# Side-chain substitutions in a minibinder against an anti-sigma factor antagonist

The target was a bacterial anti-sigma factor antagonist.

Target sequence: MEVDERKENGITILVLKGRLDSNTSDQFGEKLYSLIQAGENKLVLDLGGVDYISSAGLRVIIKSVKDLKRIDGQLCLCSMKDYIREIFDLSGIATILPIHPTLEESLHAL

Starting binder sequence: NDERDEREEERRFIALFLIIMALYDQMKEDDDFDDEITRRLLRTAKRSMIEFAERVDDDEAREAFLEFLQ

Co-folded model of the target and the binder:
């Protein structure tokens, strides 16, 4: 899985490509934790390149929502394929963080 | 009642069910996930999966899913 990091106007953007599964989620989770511990409090995950997400990947996202809440930060997701979005809807995760169709909408919301 | 639509929806349900149930089992055993946000997610996921399972046309599959979700 590839992760491209950039910053715009105090917002940290992570563009993911590939699979967020049990083989990749630990390293991704460590990266998110590292950013949050460094004080990054406005994060956007662009999931447009994500083809698959497992329970391990979902756990990383839930934990990051909770970690950011502790520092009054915010996590948004954007650009998901329909079948990926359905997982977030049915798991209830869509109720605990904002999800937008595009990166631009997430940037405007923050 | 289109049989192709029913089989496609059933296959989609099974795939989503397995992902959500794996999440559910793992979160129940993890102390990092013993909090109110997590409990709310688990209740929401359970409700969503029950509603989805009730639409499964195969009686045996539907009953097995609903029994597991109790």
């Amino acid at each position: 899985m590839e992760v491209d990091e950039r910053k715009e106007n105090g917002i940290t953007i992570l563009v993911l490509k590939g699979r967020l599964d049990s083989n990749t989620s630990d390293q991704f989770g460590e990266k998110l934790y590292s950013l949050i511990q460094a004080g990054e409090n406005k994060l956007v995950l662009d999931l447009g390149g994500v083809d698959y997400i497992s329970s391990a990947g979902l756990r990383v996202i839930i934990k990051s929502v909770k970690d950011l809440k502790r520092i009054d930060g915010q996590l948004c997701l954007c650009s998901m394929k329909d079948y990926i979005r359905e997982i977030f809807d049915l798991s209830g995760i869509a109720t605990i963080l904002p999800i937008h169709p595009t990166l631009e909408e997430s940037l405007h919301a923050l | 009642n289109d049989e192709r639509d029913e089989r496609e929806e059933e296959r989609r349900f099974i795939a989503l069910f397995l992902i959500i149930m794996a999440l559910y089992d793992q979160m129940k055993e993890d102390d990092d996930f013993d909090d109110e946000i997590t409990r709310r997610l688990l209740r929401t996921a359970k409700r969503s999966m029950i509603e989805f399972a009730e639409r499964v046309d195969d009686d045996e599959a539907r009953e097995a899913f609903l029994e597991f979700l109790q």

All structures and outcomes were computed rather than measured, with each substitution judged by how a predicted interface responded.

1. The first mutant combined L to I at position 23, in the binder's first helix, with F to L at position 33, in its loop. L23 had packed against target L58, R59 and I62, and F33 against target R59, I62 and K66. Predicted affinity fell, and the starting design was retained. Neither new side chain could be placed with confidence. Branching near the backbone at 23 or loss of the ring at 33 may have spoiled the fit around I62.

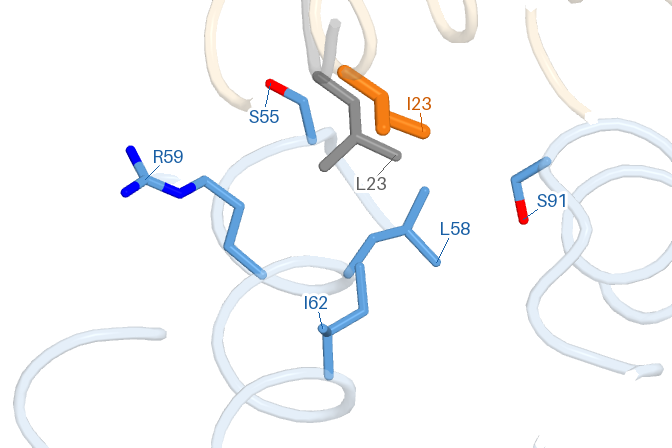
L to I at binder position 23 (old side chain gray, new orange), with target S55, L58, R59, I62 and S91 in blue. Only one of the repeated predictions is pictured each time, with dashes for its possible hydrogen bonds; the discussion ignores those that don't recur across predictions.

2. In the second helix, T to I at position 44 replaced a threonine that rested on target G92. The substitution was computed to be strongly favorable and was carried forward. I44 lay on the same glycine, while binder D30 gained a salt bridge to target R59. Glycine leaves its backbone exposed, and a larger, wholly nonpolar side chain probably covered that surface better.

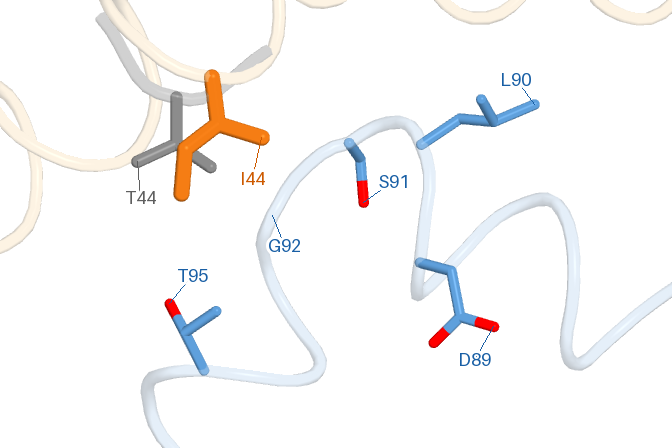
T to I at position 44, with target D89, L90, S91, G92 and T95.

3. A to R at position 22 lengthened a first-helix residue that had only grazed target S55. Predicted affinity rose, and this mutant became the best design so far. R22 packed against S55, although binder Q26 lost its hydrogen bond to that serine. The arginine formed no salt bridge with the target, so its reach was the likelier benefit.

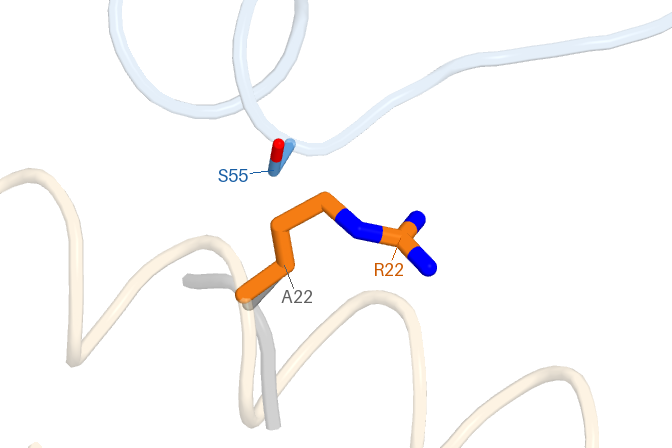
A to R at position 22, beside target S55.

4. Two first-helix substitutions came together: F to L at position 13 and Q to E at position 26. F13 had lain against target L90, and Q26 had made marginal contact with target R59. The pair was computed to be favorable, and both were kept. L13 only brushed target E86 and L90, whereas E26 hydrogen-bonded to target S55 and formed a salt bridge with R59, which binder D30 released. Charge pairing was a plausible explanation, but neither substitution was tested alone.

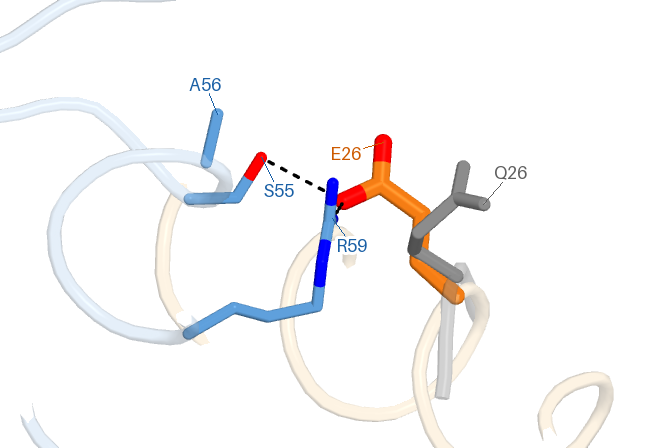
Q to E at position 26, with target S55, A56 and R59.

5. The loop received F to Y at position 33 and D to E at position 35. F33 had covered target R59, I62, K63 and K66, and D35 had formed a salt bridge with K66. Predicted affinity was essentially unchanged, and neither substitution was adopted. Both new residues lacked persistent target contacts, but binder D30 paired with R59 and binder D34 packed on K66. These neighbors may have compensated, suggesting an adaptable loop.

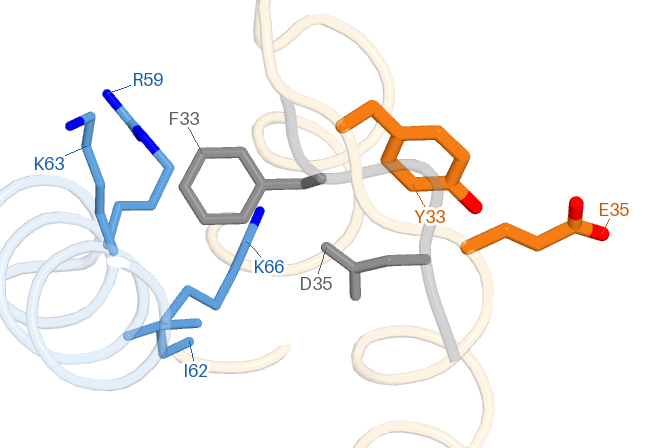
F to Y at position 33 and D to E at position 35, with target R59, I62, K63 and K66.

6. I to N at position 44 was paired with A to T at position 45. In the second helix, I44 had covered target G92 and T95, and A45 had sat against target S91. Predicted affinity fell sharply, and the mutant was set aside. N44 scarcely reached T95. T45 packed on S91 and hydrogen-bonded to its backbone, while binder Y24 lost its own bond there. Lost nonpolar cover at 44 and crowding at 45 were both possible causes.

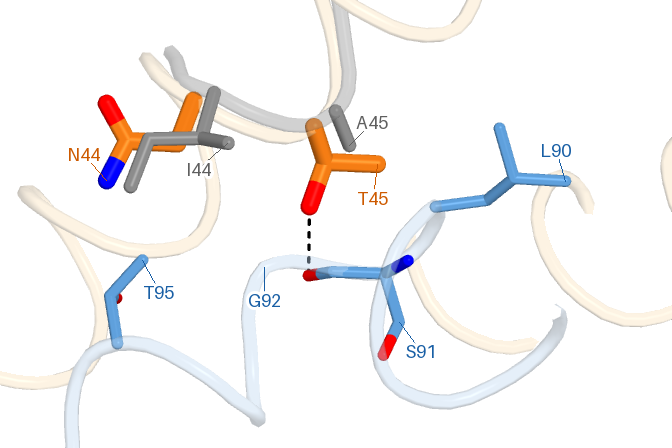
I to N at position 44 and A to T at position 45, with target L90, S91, G92 and T95.

7. D to T at position 32 altered a loop residue whose backbone hydrogen-bonded to target K66. The substitution was computed to be neutral and was not kept. T32 made the same bond, which presumably depended little on the side chain.

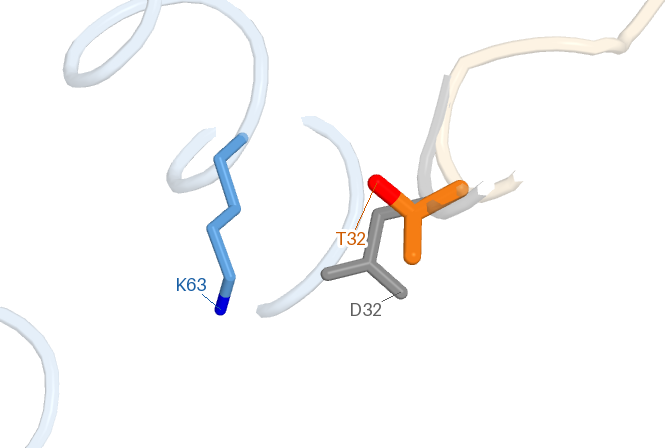
D to T at position 32, near target K63.

8. L to K at position 16 put a charge in the first helix, where leucine had packed on target E86, I87 and L90. Predicted affinity held level, so the best design so far stood. K16 packed on target Y83, E86 and I87 and formed a salt bridge with E86, while binder R12 lost its bridge to the same glutamate. One ion pair had apparently been traded for another.

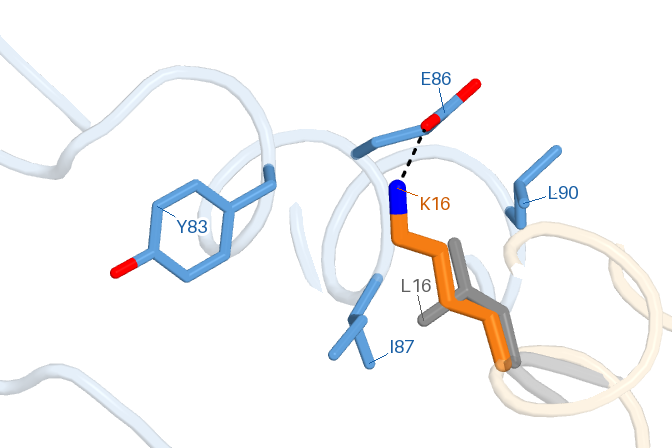
L to K at position 16, with target Y83, E86, I87 and L90.

9. T to S at position 38 removed a methyl group from a second-helix residue in slight contact with target K66. This was computed to be unfavorable, and threonine stayed. S38 gained a hydrogen bond to K66, but binder F17 and I19 lost contact with target L90 and S54, respectively. The local contacts did not explain the result, though an exposed hydrogen bond often adds little because water competes for it.

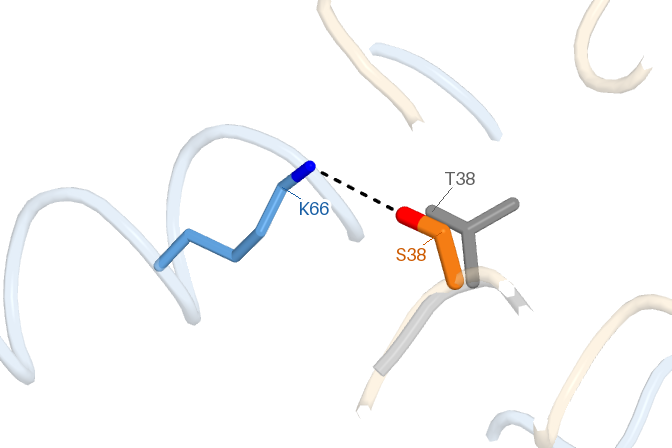
T to S at position 38, beside target K66.

10. L to V at position 41 shortened a second-helix side chain that touched target I62, G92, I93 and I96. Predicted affinity neither rose nor fell appreciably, and leucine was retained. V41 kept only I93 and I96, so nonpolar contact with those two may have sufficed.

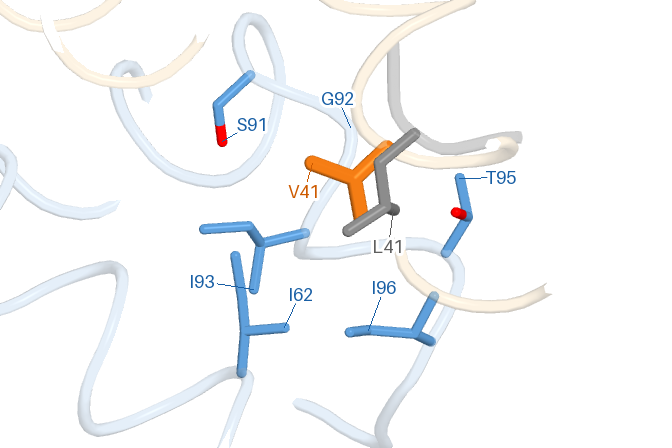
L to V at position 41, with target I62, S91, G92, I93, T95 and I96.

11. The next mutant changed both helices, with I to L at position 20 and I to M at position 44. I20 had packed against target I87, L90 and S91, and I44 against target G92 and T95. Predicted affinity fell, and both isoleucines stayed. L20 no longer reached I87, while M44 kept both partners. As all these side chains were nonpolar, shape or flexibility probably mattered, though the responsible position remained uncertain.

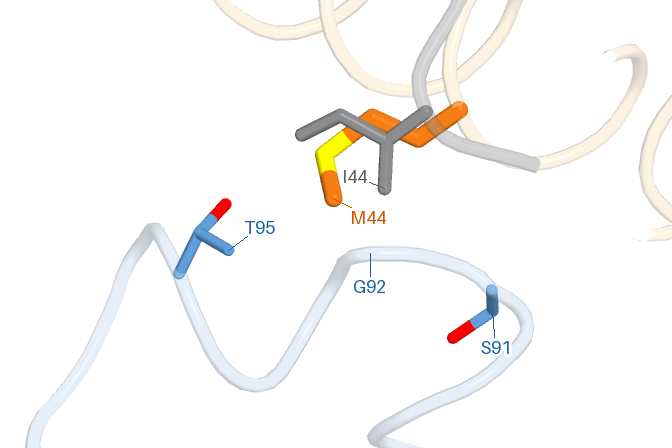
I to M at position 44, with target S91, G92 and T95.

12. I to S at position 19 placed a small polar residue in the first helix, where isoleucine had contacted target Y52, S54 and I87. The change was computed to be strongly unfavorable and was dropped. S19 had no lasting target contact, and binder L16, I20 and R22 each lost a partner. The isoleucine's nonpolar bulk seemed to help seat this whole stretch of helix.

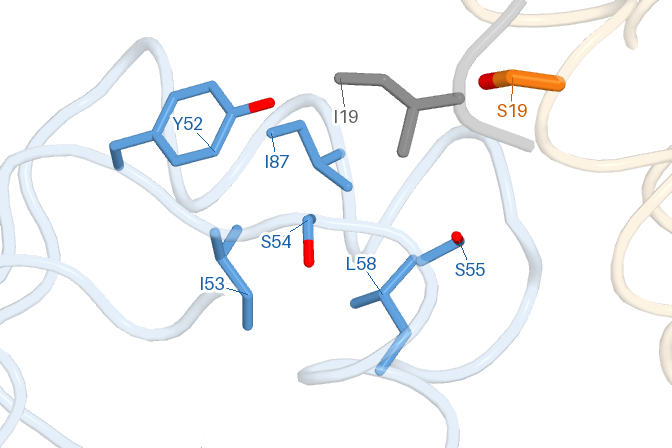
I to S at position 19, with target Y52, I53, S54, S55, L58 and I87.

13. A to P at position 45 replaced the second-helix alanine resting on target S91. Predicted affinity fell steeply, and alanine was retained. P45 made no stable target contact, and target L90 lost binder L16 and F17 while gaining binder F52. Proline cannot donate a backbone hydrogen bond, so it probably distorted the helix and shifted the binder.

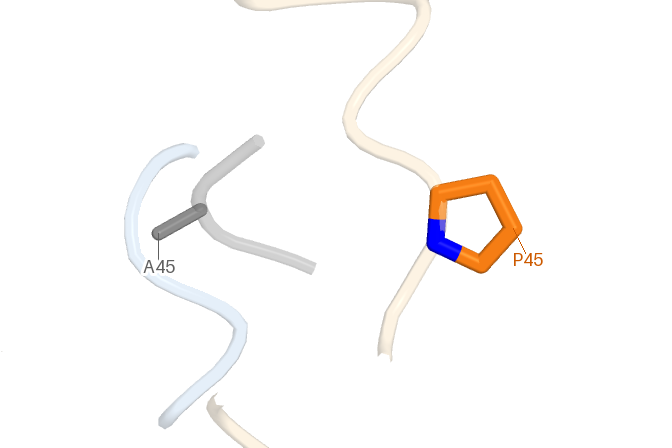
A to P at position 45, with the earlier binder overlaid on the new pose.

14. R to K at position 22 exchanged one long basic side chain for another, where the first helix packed on target S55. The computed effect was negligible, and arginine remained. K22 made the same contact, so arginine's guanidinium group appeared dispensable.

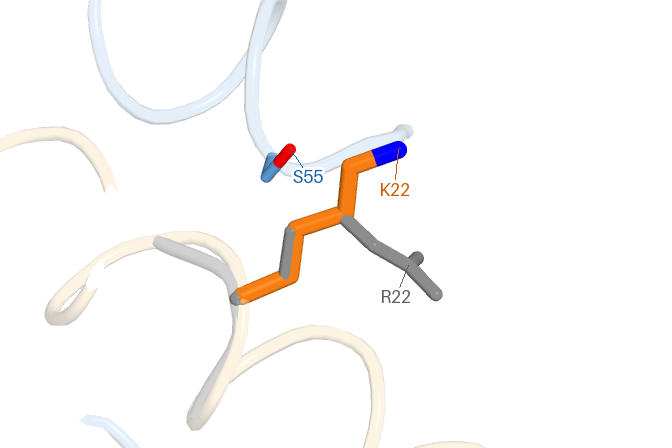
R to K at position 22, beside target S55.

15. E to Q at position 26 accompanied A to L at position 45. E26 had hydrogen-bonded to target S55 and paired with target R59, and A45 had touched target S91. The combination was computed to be unfavorable and was discarded. Q26 kept the hydrogen bond and packed on R59 without a salt bridge, while L45 still met S91. Either the lost charge or the added bulk could have been responsible.

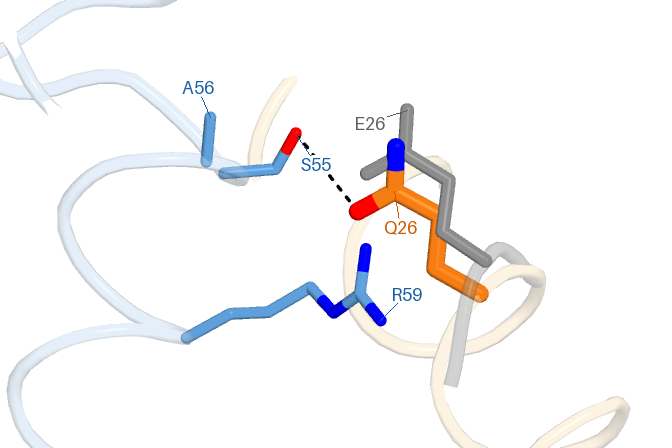
E to Q at position 26, with target S55, A56 and R59.

16. L to K at position 16 returned, alongside R to F at position 40 in the second helix. L16 had packed on target E86, I87 and L90, and R40 had only skimmed target I96. Predicted affinity rose, and both were kept. K16 again displaced binder R12 as the partner of E86, and F40 packed against I96. Since K16 alone had been neutral in the same background, the gain likely came from the ring covering a nonpolar side chain, though the two might have cooperated.

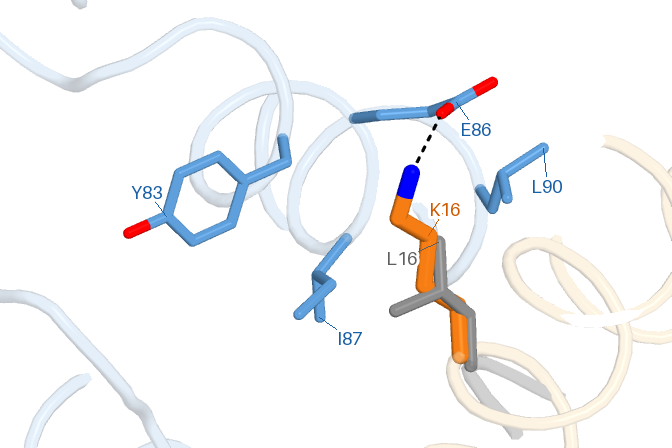
L to K at position 16, with target Y83, E86, I87 and L90.

Mutant 16 was the best design overall, with a confidently modelled interface and a predicted affinity far above that of the start. It carried L13, K16, R22, E26, F40 and I44.

Final binder sequence: NDERDEREEERRLIAKFLIIMRLYDEMKEDDDFDDEITRFLLRIAKRSMIEFAERVDDDEAREAFLEFLQ

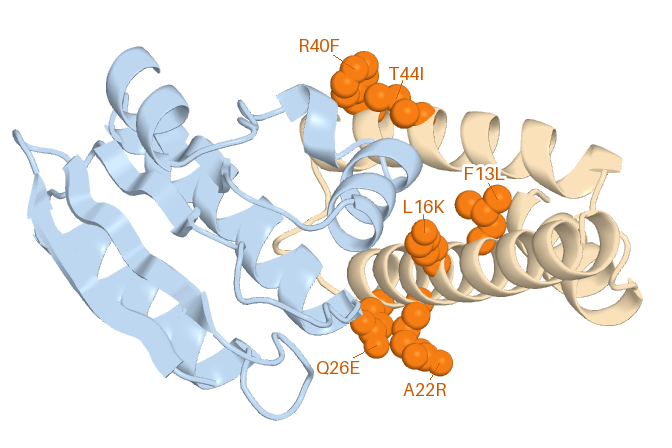
The final complex, with the target pale blue, the binder pale orange and side chains differing from the start as orange spheres.

For this target, the predictions favored nonpolar packing from both binder helices. The clearest preferences were for isoleucine at 19, against target Y52 and S54, and at 44, over target G92 and T95. Phenylalanine at 40 suited target I96, and position 41 accepted leucine or valine. Less certainly, paired substitutions supported keeping I20 against target L90 and S91, L23 against target L58, R59 and I62, and a small alanine at 45.

Among polar contacts, the predictions favored a long side chain at 22 to reach target S55, and probably glutamate at 26 opposite target R59. Position 16 and the loop were more tolerant. They disfavored serine at 19 or 38, proline at 45, and possibly polar residues at 44 or larger ones at 45. A new hydrogen bond or salt bridge did not by itself ensure higher predicted affinity.